The target is an SLH domain-containing protein from Bacillales.

Target sequence: MSSHWAKDMIEVMTNRGMITGYGDGTFRPNETVERQHIAIMFNRVINVTPIQEAVPFQDISSSHPYYEAITQLQRAGIVEGSNGGFHPTAALTRAELAKMIVLGFGLTPGGRSTFQDVTPTHWSYNYIAVLGDLAIVHGDQGSFKPNEPVTRAEFTAMMYRAFNLIQ

Starting binder sequence: MAYDWERNPAYRESIRELRELFRELRGRPDREEQFARFLFEGFEILGDFMQRARRELPGLPRREIRRPFWREFQRLVDEFQS

Co-folded model of the target and the binder:
Amino acid sequence: MSSHWAKDMIEVMTNRGMITGYGDGTFRPNETVERQHIAIMFNRVINVTPIQEAVPFQDISSSHPYYEAITQLQRAGIVEGSNGGFHPTAALTRAELAKMIVLGFGLTPGGRSTFQDVTPTHWSYNYIAVLGDLAIVHGDQGSFKPNEPVTRAEFTAMMYRAFNLIQ
Amino acid sequence: MAYDWERNPAYRESIRELRELFRELRGRPDREEQFARFLFEGFEILGDFMQRARRELPGLPRREIRRPFWREFQRLVDEFQS
């Protein structure tokens, strides 16, 4: 690992292994996705514009492999922490992803949600409502399940639909 | 004058990888799972490409870097579903 090009190649291979595989060659579409992996994938493909200063997360040191991606998303107001931490290995919830997509793709929150389990007072209502209006999220039998972890398949489907709207 | 992506090594490598992934997964059983895999891994290839291209071309907007890859990705997604 003594050259620049070799270091870049190892970084690419390491990131891919952390996101797509678990060493057994399977994809596992129903498995949840960690907040840190969503952050790196999102930061790489979405244009992020800073709107605020970063506030250091207690659990994300400057040596963390995704420090820069997480910090950039925080500066853009796209991700937030709780209790002073980012919680990088926790599963991302479906409501959190909805917010990330709305803000990251420059969509305007609002409209009316038709999902039975998303009330107008829930913090994510306006994000989920606009994604439902745009057919980026479909729900399951009338429910969105905002607090459930997002799966790998759901994450990619939502991202793909969002990109199709903005090309 | 538009940037000539066909001469860019990161672009050429990423498109080759995407096309190889498409061919490999299209031939496997369980089309729904392989399609979900194609989307997920296609986004990883896109992310890797954009990271490399942005370092090389820092003045080019991200949308302009993403656009040529996205056009091929979208074409292959449509073909996967046909």

All structures and binding effects described here are computed predictions, and none has been measured.

## Round 1: Positions 50, 62 and 74

The binder's Met50 rests on target Val45, its Arg62 hydrogen-bonds to the target backbone at Asn43 and Ile46, and its Gln74 to target Asn164. Does changing methionine 50 to tyrosine, arginine 62 to leucine and glutamine 74 to leucine damage the interface?

Yes, predicted binding suffers greatly. Tyr50 adds target Phe163, Leu62 lies against target Ile46 and Asn47, and Leu74 meets target Tyr160. This packing may not repay the lost hydrogen bonds, though no single replacement can be blamed. The starting design remains the parent sequence, on which the next round builds.

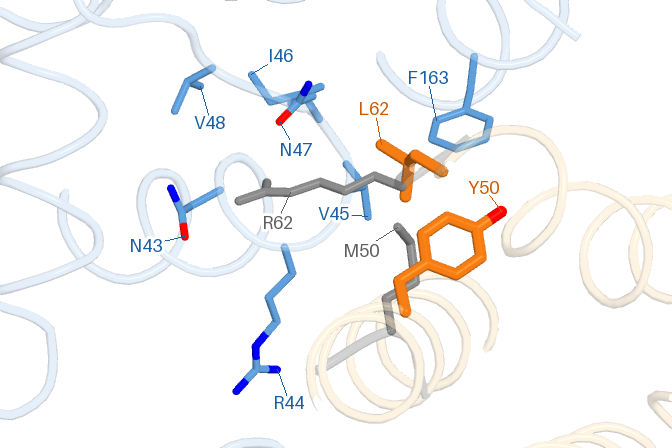
Arginine 62 to leucine and methionine 50 to tyrosine, with old side chains gray, new ones orange, and target residues including Val45, Ile46 and Phe163 blue. Here and below, any dashes link polar atoms that lie close in one sampled model; the text counts only contacts that most of the models share.

## Round 2: Position 62

Besides its hydrogen bonds, binder Arg62 leans on target loop residues Ile46 and Asn47. What's the likely effect of changing arginine 62 to alanine?

Likely a gain in binding. Ala62 only grazes target Asn47, which now hydrogen-bonds to binder Arg54. Perhaps holding a long, charged side chain at position 62 costs more than its bonds return. The replacement enters the parent sequence.

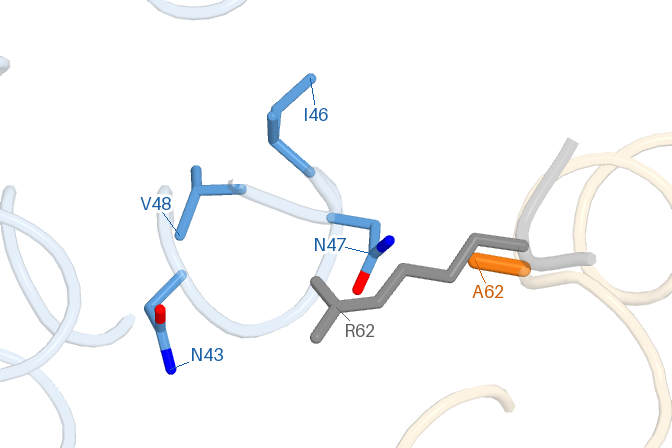
Arginine 62 to alanine, beside target Asn43, Ile46 and Asn47.

## Round 3: Positions 33, 36 and 77

Binder Glu33 touches target Pro29, Ala36 skims target Phe27, Pro29, Ala153 and Thr156, and Val77 meets target Tyr160. How would you characterise the impact on the bound state of changing glutamate 33 to alanine, alanine 36 to arginine and valine 77 to isoleucine?

It is predicted to be severely destabilised, with no reliable placement of the binder. Arginine may be too bulky for position 36, but there are no contacts to confirm this. The parent sequence stands.

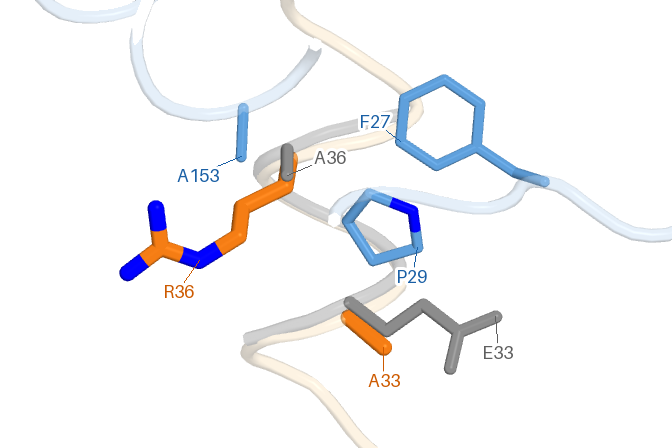
Alanine 36 to arginine and glutamate 33 to alanine, overlaid on the earlier pose near target Phe27, Pro29 and Ala153.

## Round 4: Positions 44, 55 and 74

Binder Glu44 hydrogen-bonds to target Thr20, Arg55 forms a salt bridge with target Asp8, and Gln74 bonds to target Asn164. Is the interface harmed by changing glutamate 44 to aspartate, arginine 55 to alanine and glutamine 74 to methionine?

Yes, binding likely suffers badly. Asp44 pairs with target Arg44, which loses its hydrogen bond to binder Gln51. Ala55 makes no lasting contact, and Met74 settles on target Tyr160. The combined loss of polar links is a plausible cause, and nothing is kept.

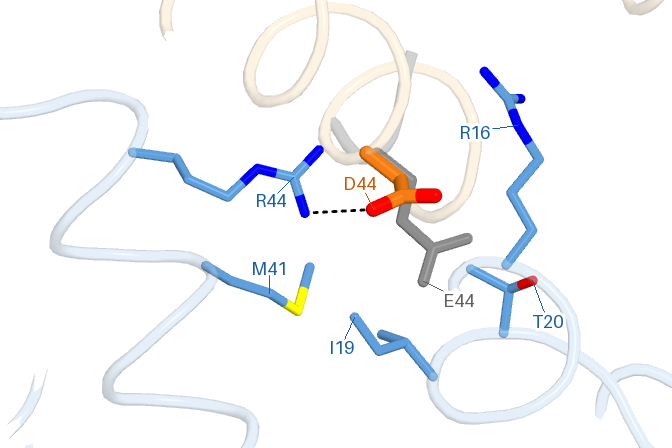
Glutamate 44 to aspartate, near target Arg16, Thr20 and Arg44.

## Round 5: Positions 17 and 43

Glu17, on the binder's first helix, forms a salt bridge with target Arg16. Phe43, on its second, nestles among target Thr156, Met159, Tyr160 and Phe163. What would you expect from changing glutamate 17 to aspartate and phenylalanine 43 to arginine?

Likely a large loss in binding, and no dependable bound structure emerges. Putting a charge in a mostly hydrophobic pocket is the main suspect, although the shorter acid could contribute. Both replacements are dropped.

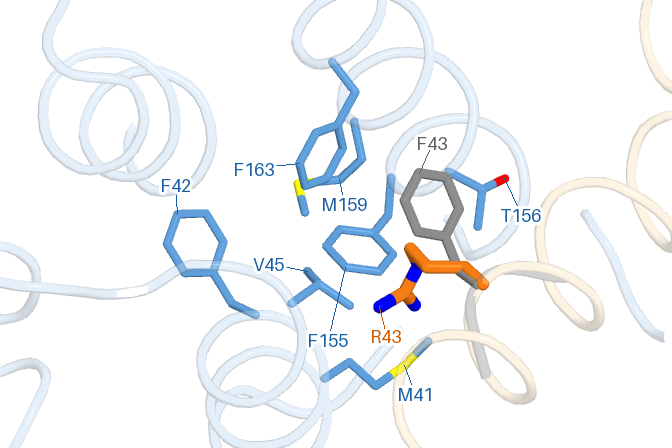
Phenylalanine 43 to arginine, overlaid on the earlier pose among target Met41, Thr156, Met159 and Phe163.

## Round 6: Position 62

Ala62, on the binder's third helix, scarcely reaches target Asn47. How does the bound state respond to changing alanine 62 to tyrosine?

Its predicted stability is essentially unaltered. The ring spreads over target Val45, Ile46 and Asn47, while binder Arg54 loses its bond to that asparagine. These effects may cancel, and the parent sequence keeps alanine.

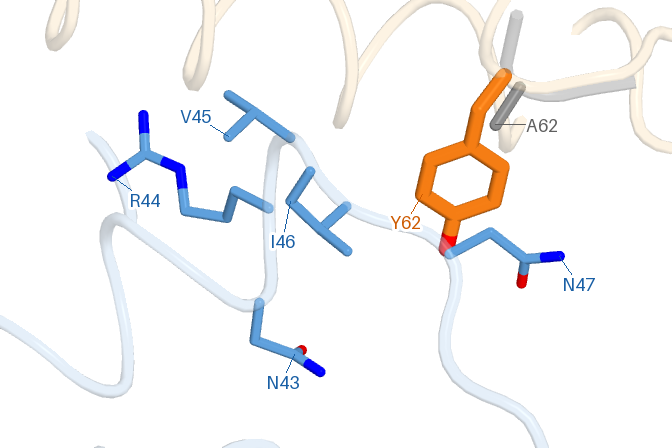
Alanine 62 to tyrosine, beside target Val45, Ile46 and Asn47.

## Round 7: Position 73

Binder Phe73 lies against target Tyr160. Can you tell whether changing phenylalanine 73 to tryptophan damages the interface?

Binding likely holds about level. Trp73 meets the same tyrosine and finds no new partner, suggesting that a larger ring has little to add here. The parent sequence is unchanged.

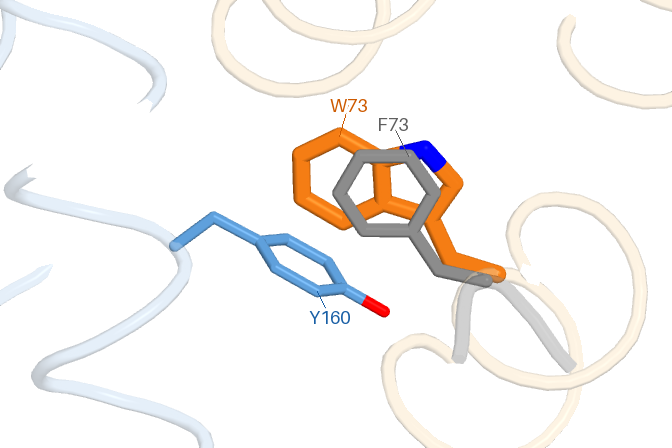
Phenylalanine 73 to tryptophan, beside target Tyr160.

## Round 8: Position 43

Binder Phe43 sits against target Thr156, Met159, Tyr160 and Phe163. What's the likely effect of changing phenylalanine 43 to aspartate?

Likely a steep loss in binding, with no trustworthy pose, so phenylalanine stays. This time the position is tested alone. Aspartate probably leaves the pocket underfilled, and its charge would have to shed water without gaining a compensating partner.

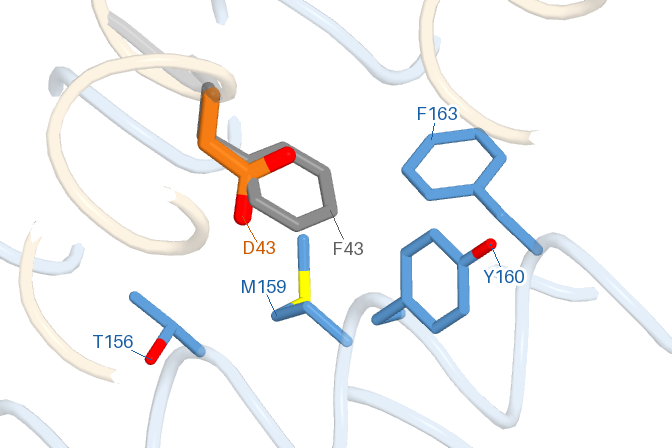
Phenylalanine 43 to aspartate, overlaid on the earlier pose among target Thr156, Met159, Tyr160 and Phe163.

## Round 9: Position 24

Glu24, on the binder's first helix, has no persistent contact with the target. How would you describe the bound state after changing glutamate 24 to aspartate?

It is predicted to be about as stable as before. Asp24 also lacks a steady partner, so shortening the side chain while keeping its charge probably matters little. The replacement is not adopted.

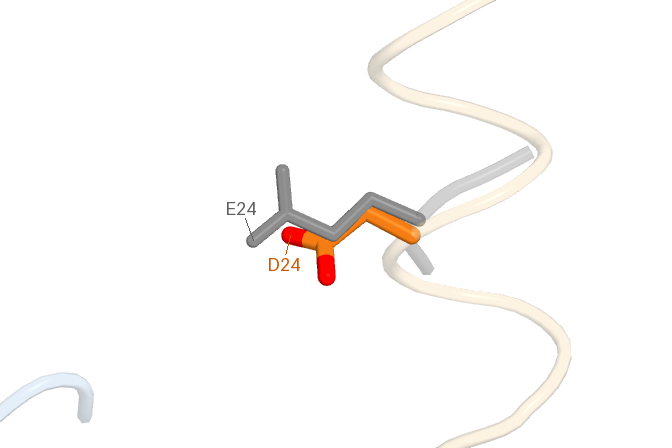
Glutamate 24 to aspartate, with no target residue near enough to draw.

## Round 10: Positions 41 and 63

Binder Glu41 makes no consistent target contact, and Arg63 just brushes target Gln167. Does changing glutamate 41 to leucine and arginine 63 to lysine hurt the interface?

No, it likely benefits binding. Leu41 reaches target Met13 and Ile19, hydrophobic residues that should suit leucine better than an acid. Lys63 hydrogen-bonds to the backbone of target Ile166. Either could explain the gain, and both join the parent sequence.

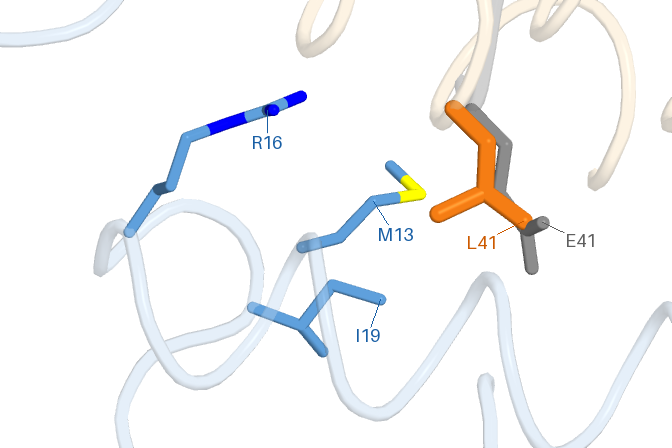
Glutamate 41 to leucine, near target Met13, Arg16 and Ile19.

## Round 11: Position 62

In the updated parent sequence, binder Ala62 rests against target Asn47. What follows from changing alanine 62 to tyrosine in this setting?

Likely no real change in binding. Tyr62 again covers target Val45, Ile46 and Asn47, showing that broader contact need not raise predicted affinity. Alanine is retained.

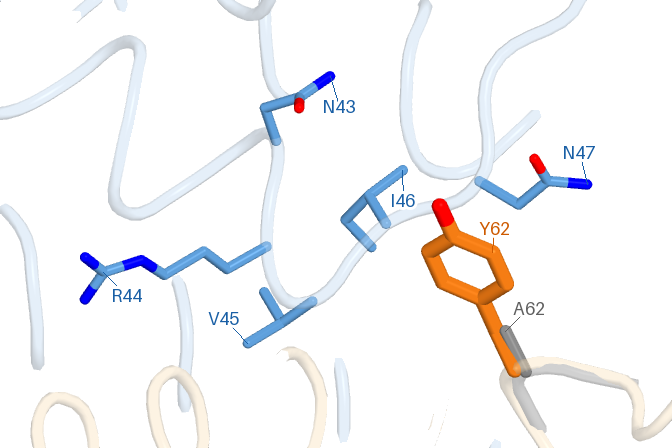
Alanine 62 to tyrosine, alongside the target stretch from Asn43 to Asn47.

## Round 12: Positions 21, 44 and 46

Binder Leu21 touches target Met9, and Leu46 touches target Val45. Binder Glu44 now lies on target Met18 and Met41 while pairing with target Arg44. What happens to the bound state on changing leucine 21 to isoleucine, glutamate 44 to aspartate and leucine 46 to glutamate?

It is predicted to be strongly destabilised, even though Asp44 forms salt bridges with target Arg16 and Arg44. Ile21 keeps its partner, while Glu46 brings a charge against the target's nonpolar Val45. That mismatch may outweigh the salt bridges, though aspartate 44 also featured in round 4's loss. All three are discarded.

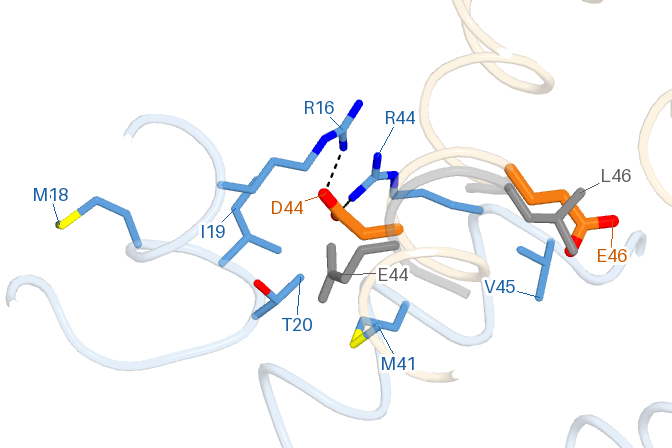
Glutamate 44 to aspartate and leucine 46 to glutamate, near target Arg16, Arg44 and Val45.

## Round 13: Positions 33, 36 and 43

Binder Glu33 and Ala36 both touch target Pro29, and Phe43 occupies the pocket by target Met159 and Phe163. Does the interface suffer on changing glutamate 33 to glutamine, alanine 36 to valine and phenylalanine 43 to isoleucine?

Yes, binding likely weakens. Gln33 hydrogen-bonds to the backbone of target Phe27, and Val36 meets target Phe27 and Ala153, but Ile43 trades the ring's partners for target Met41. Hydrophobicity alone seems insufficient at position 43, where shape and reach may also count. The parent sequence stands.

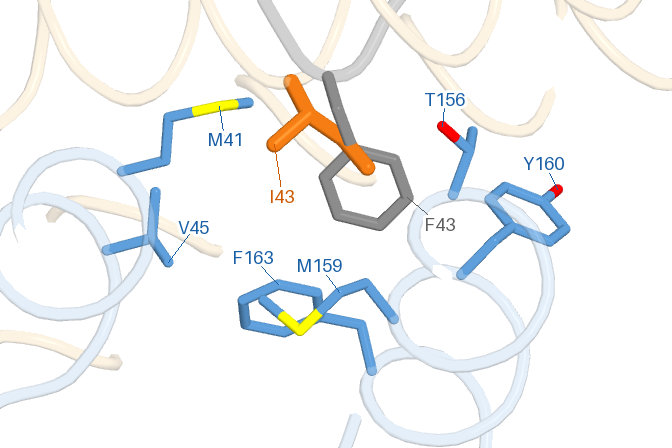
Phenylalanine 43 to isoleucine, among target Met41, Met159, Tyr160 and Phe163.

## Round 14: Positions 18 and 74

Binder Leu18 has no stable target contact, while Gln74 hydrogen-bonds to target Asn164. What's the likely result of changing leucine 18 to valine and glutamine 74 to glutamate?

Likely a loss in binding. Glu74 loses the bond and only skims target Tyr160 and Asn164, perhaps because a carboxylate cannot donate a hydrogen bond as an amide can. Val18 stays off the target but could affect the binder's own packing. Neither is kept.

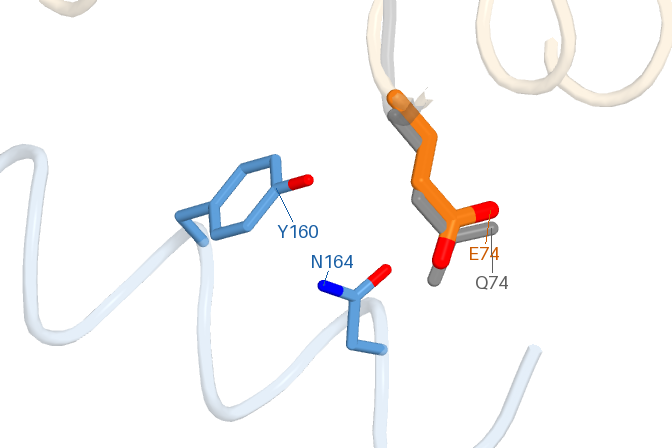
Glutamine 74 to glutamate, near target Tyr160 and Asn164.

## Round 15: Positions 37, 40 and 48

Binder Arg37 leans on target Phe27, Phe40 fits among target Phe27, Met41, Arg152 and Thr156, and Asp48 pairs with target Arg16. How is the bound state affected by changing arginine 37 to isoleucine, phenylalanine 40 to glutamate and aspartate 48 to glutamine?

It is predicted to be destabilised. Ile37 still meets target Phe27. Glu40 gains a salt bridge to target Arg152 but loses target Met41, and Gln48 exchanges its charge pair for contact with target Met18. The new bridge probably cannot replace both the aromatic ring and the old bridge. The parent sequence is unchanged.

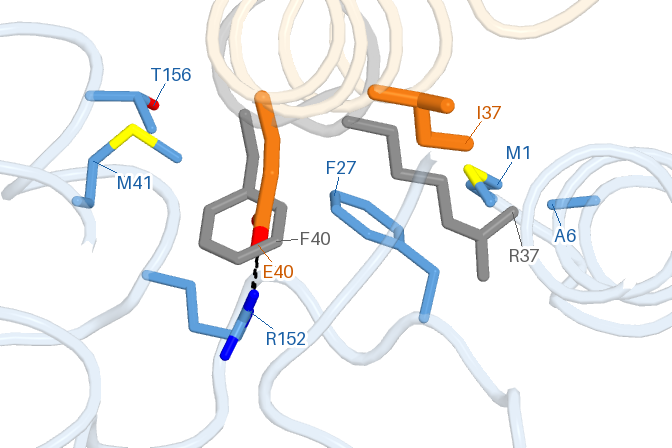
Phenylalanine 40 to glutamate and arginine 37 to isoleucine, near target Phe27, Met41, Arg152 and Thr156.

## Round 16: Positions 36, 44 and 62

Binder Ala36 touches target Pro29, and Ala62 touches target Asn47. Binder Glu44 lies over target Met18 and Met41, salt-bridged to target Arg44. Would changing alanine 36 to aspartate, glutamate 44 to leucine and alanine 62 to tyrosine damage the interface?

No, binding likely benefits. Leu44 gives up the salt bridge and settles among target Met13, Met18 and Met41. Asp36 contacts target Pro29 and Ala153, and Tyr62 covers target Val45, Ile46 and Asn47. Tyrosine alone made little difference earlier, so leucine's fit to the methionines is an attractive explanation, though it is never tested separately. All three enter the parent sequence.

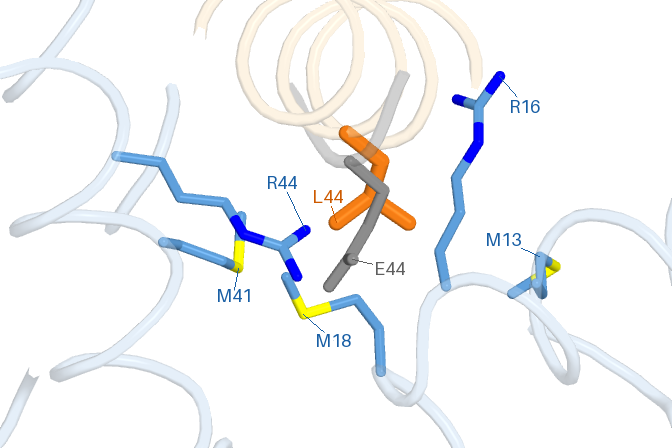
Glutamate 44 to leucine, among target Met13, Met18, Met41 and Arg44.

## Round 17: Positions 11, 24 and 73

Binder Tyr11 has no lasting target contact, Glu24 now touches target Trp5, and Phe73 rests on target Tyr160. What effect would you expect from changing tyrosine 11 to phenylalanine, glutamate 24 to aspartate and phenylalanine 73 to leucine?

Likely no real change in binding. Phe11 stays clear of the target, Asp24 grazes target Ser3, and binder Glu17 takes up contact with target Trp5. Leu73 still meets target Tyr160, suggesting that a ring is optional there. These replacements are not carried forward.

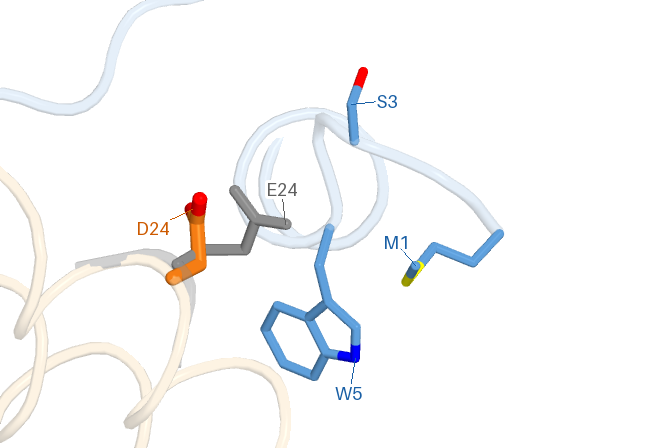
Glutamate 24 to aspartate, near target Met1, Ser3 and Trp5.

## What the target wants

The best design overall comes from round 16 and is predicted to bind far better than the start, with a confidently modelled interface. It carries Asp36, Leu41, Leu44, Tyr62 and Lys63.

Final binder sequence: MAYDWERNPAYRESIRELRELFRELRGRPDREEQFDRFLFLGFLILGDFMQRARRELPGLPYKEIRRPFWREFQRLVDEFQS

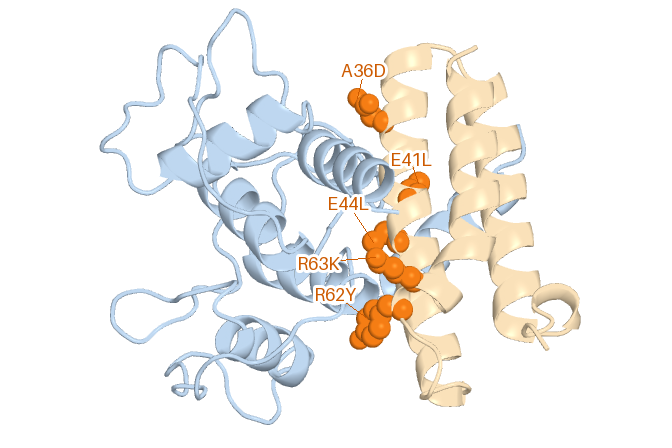
The whole final complex, with the target pale blue, the binder pale orange, and side chains that differ from the start as orange spheres.

The predictions favour a hydrophobic face on the binder's second helix. The clearest case is phenylalanine at 43, against target Thr156, Met159, Tyr160 and Phe163. Evidence from combined replacements also supports phenylalanine at 40, leucines at 41 and 44 facing the target's methionines, and leucine at 46 on target Val45.

Around this core, they favour keeping polar pairs, notably binder Asp48 with target Arg16 and binder Gln74 with target Asn164, although neither is tested alone. Binder position 73 accepts several hydrophobic side chains, and position 62 does about equally well with alanine or tyrosine.

The choices to avoid, on these predictions, are a charge at binder position 43 and arginine at 62, and more tentatively arginine at 36 and acids at 40, 44 or 46. On this surface, a new salt bridge appears to be a poor trade for well-fitted hydrophobic packing.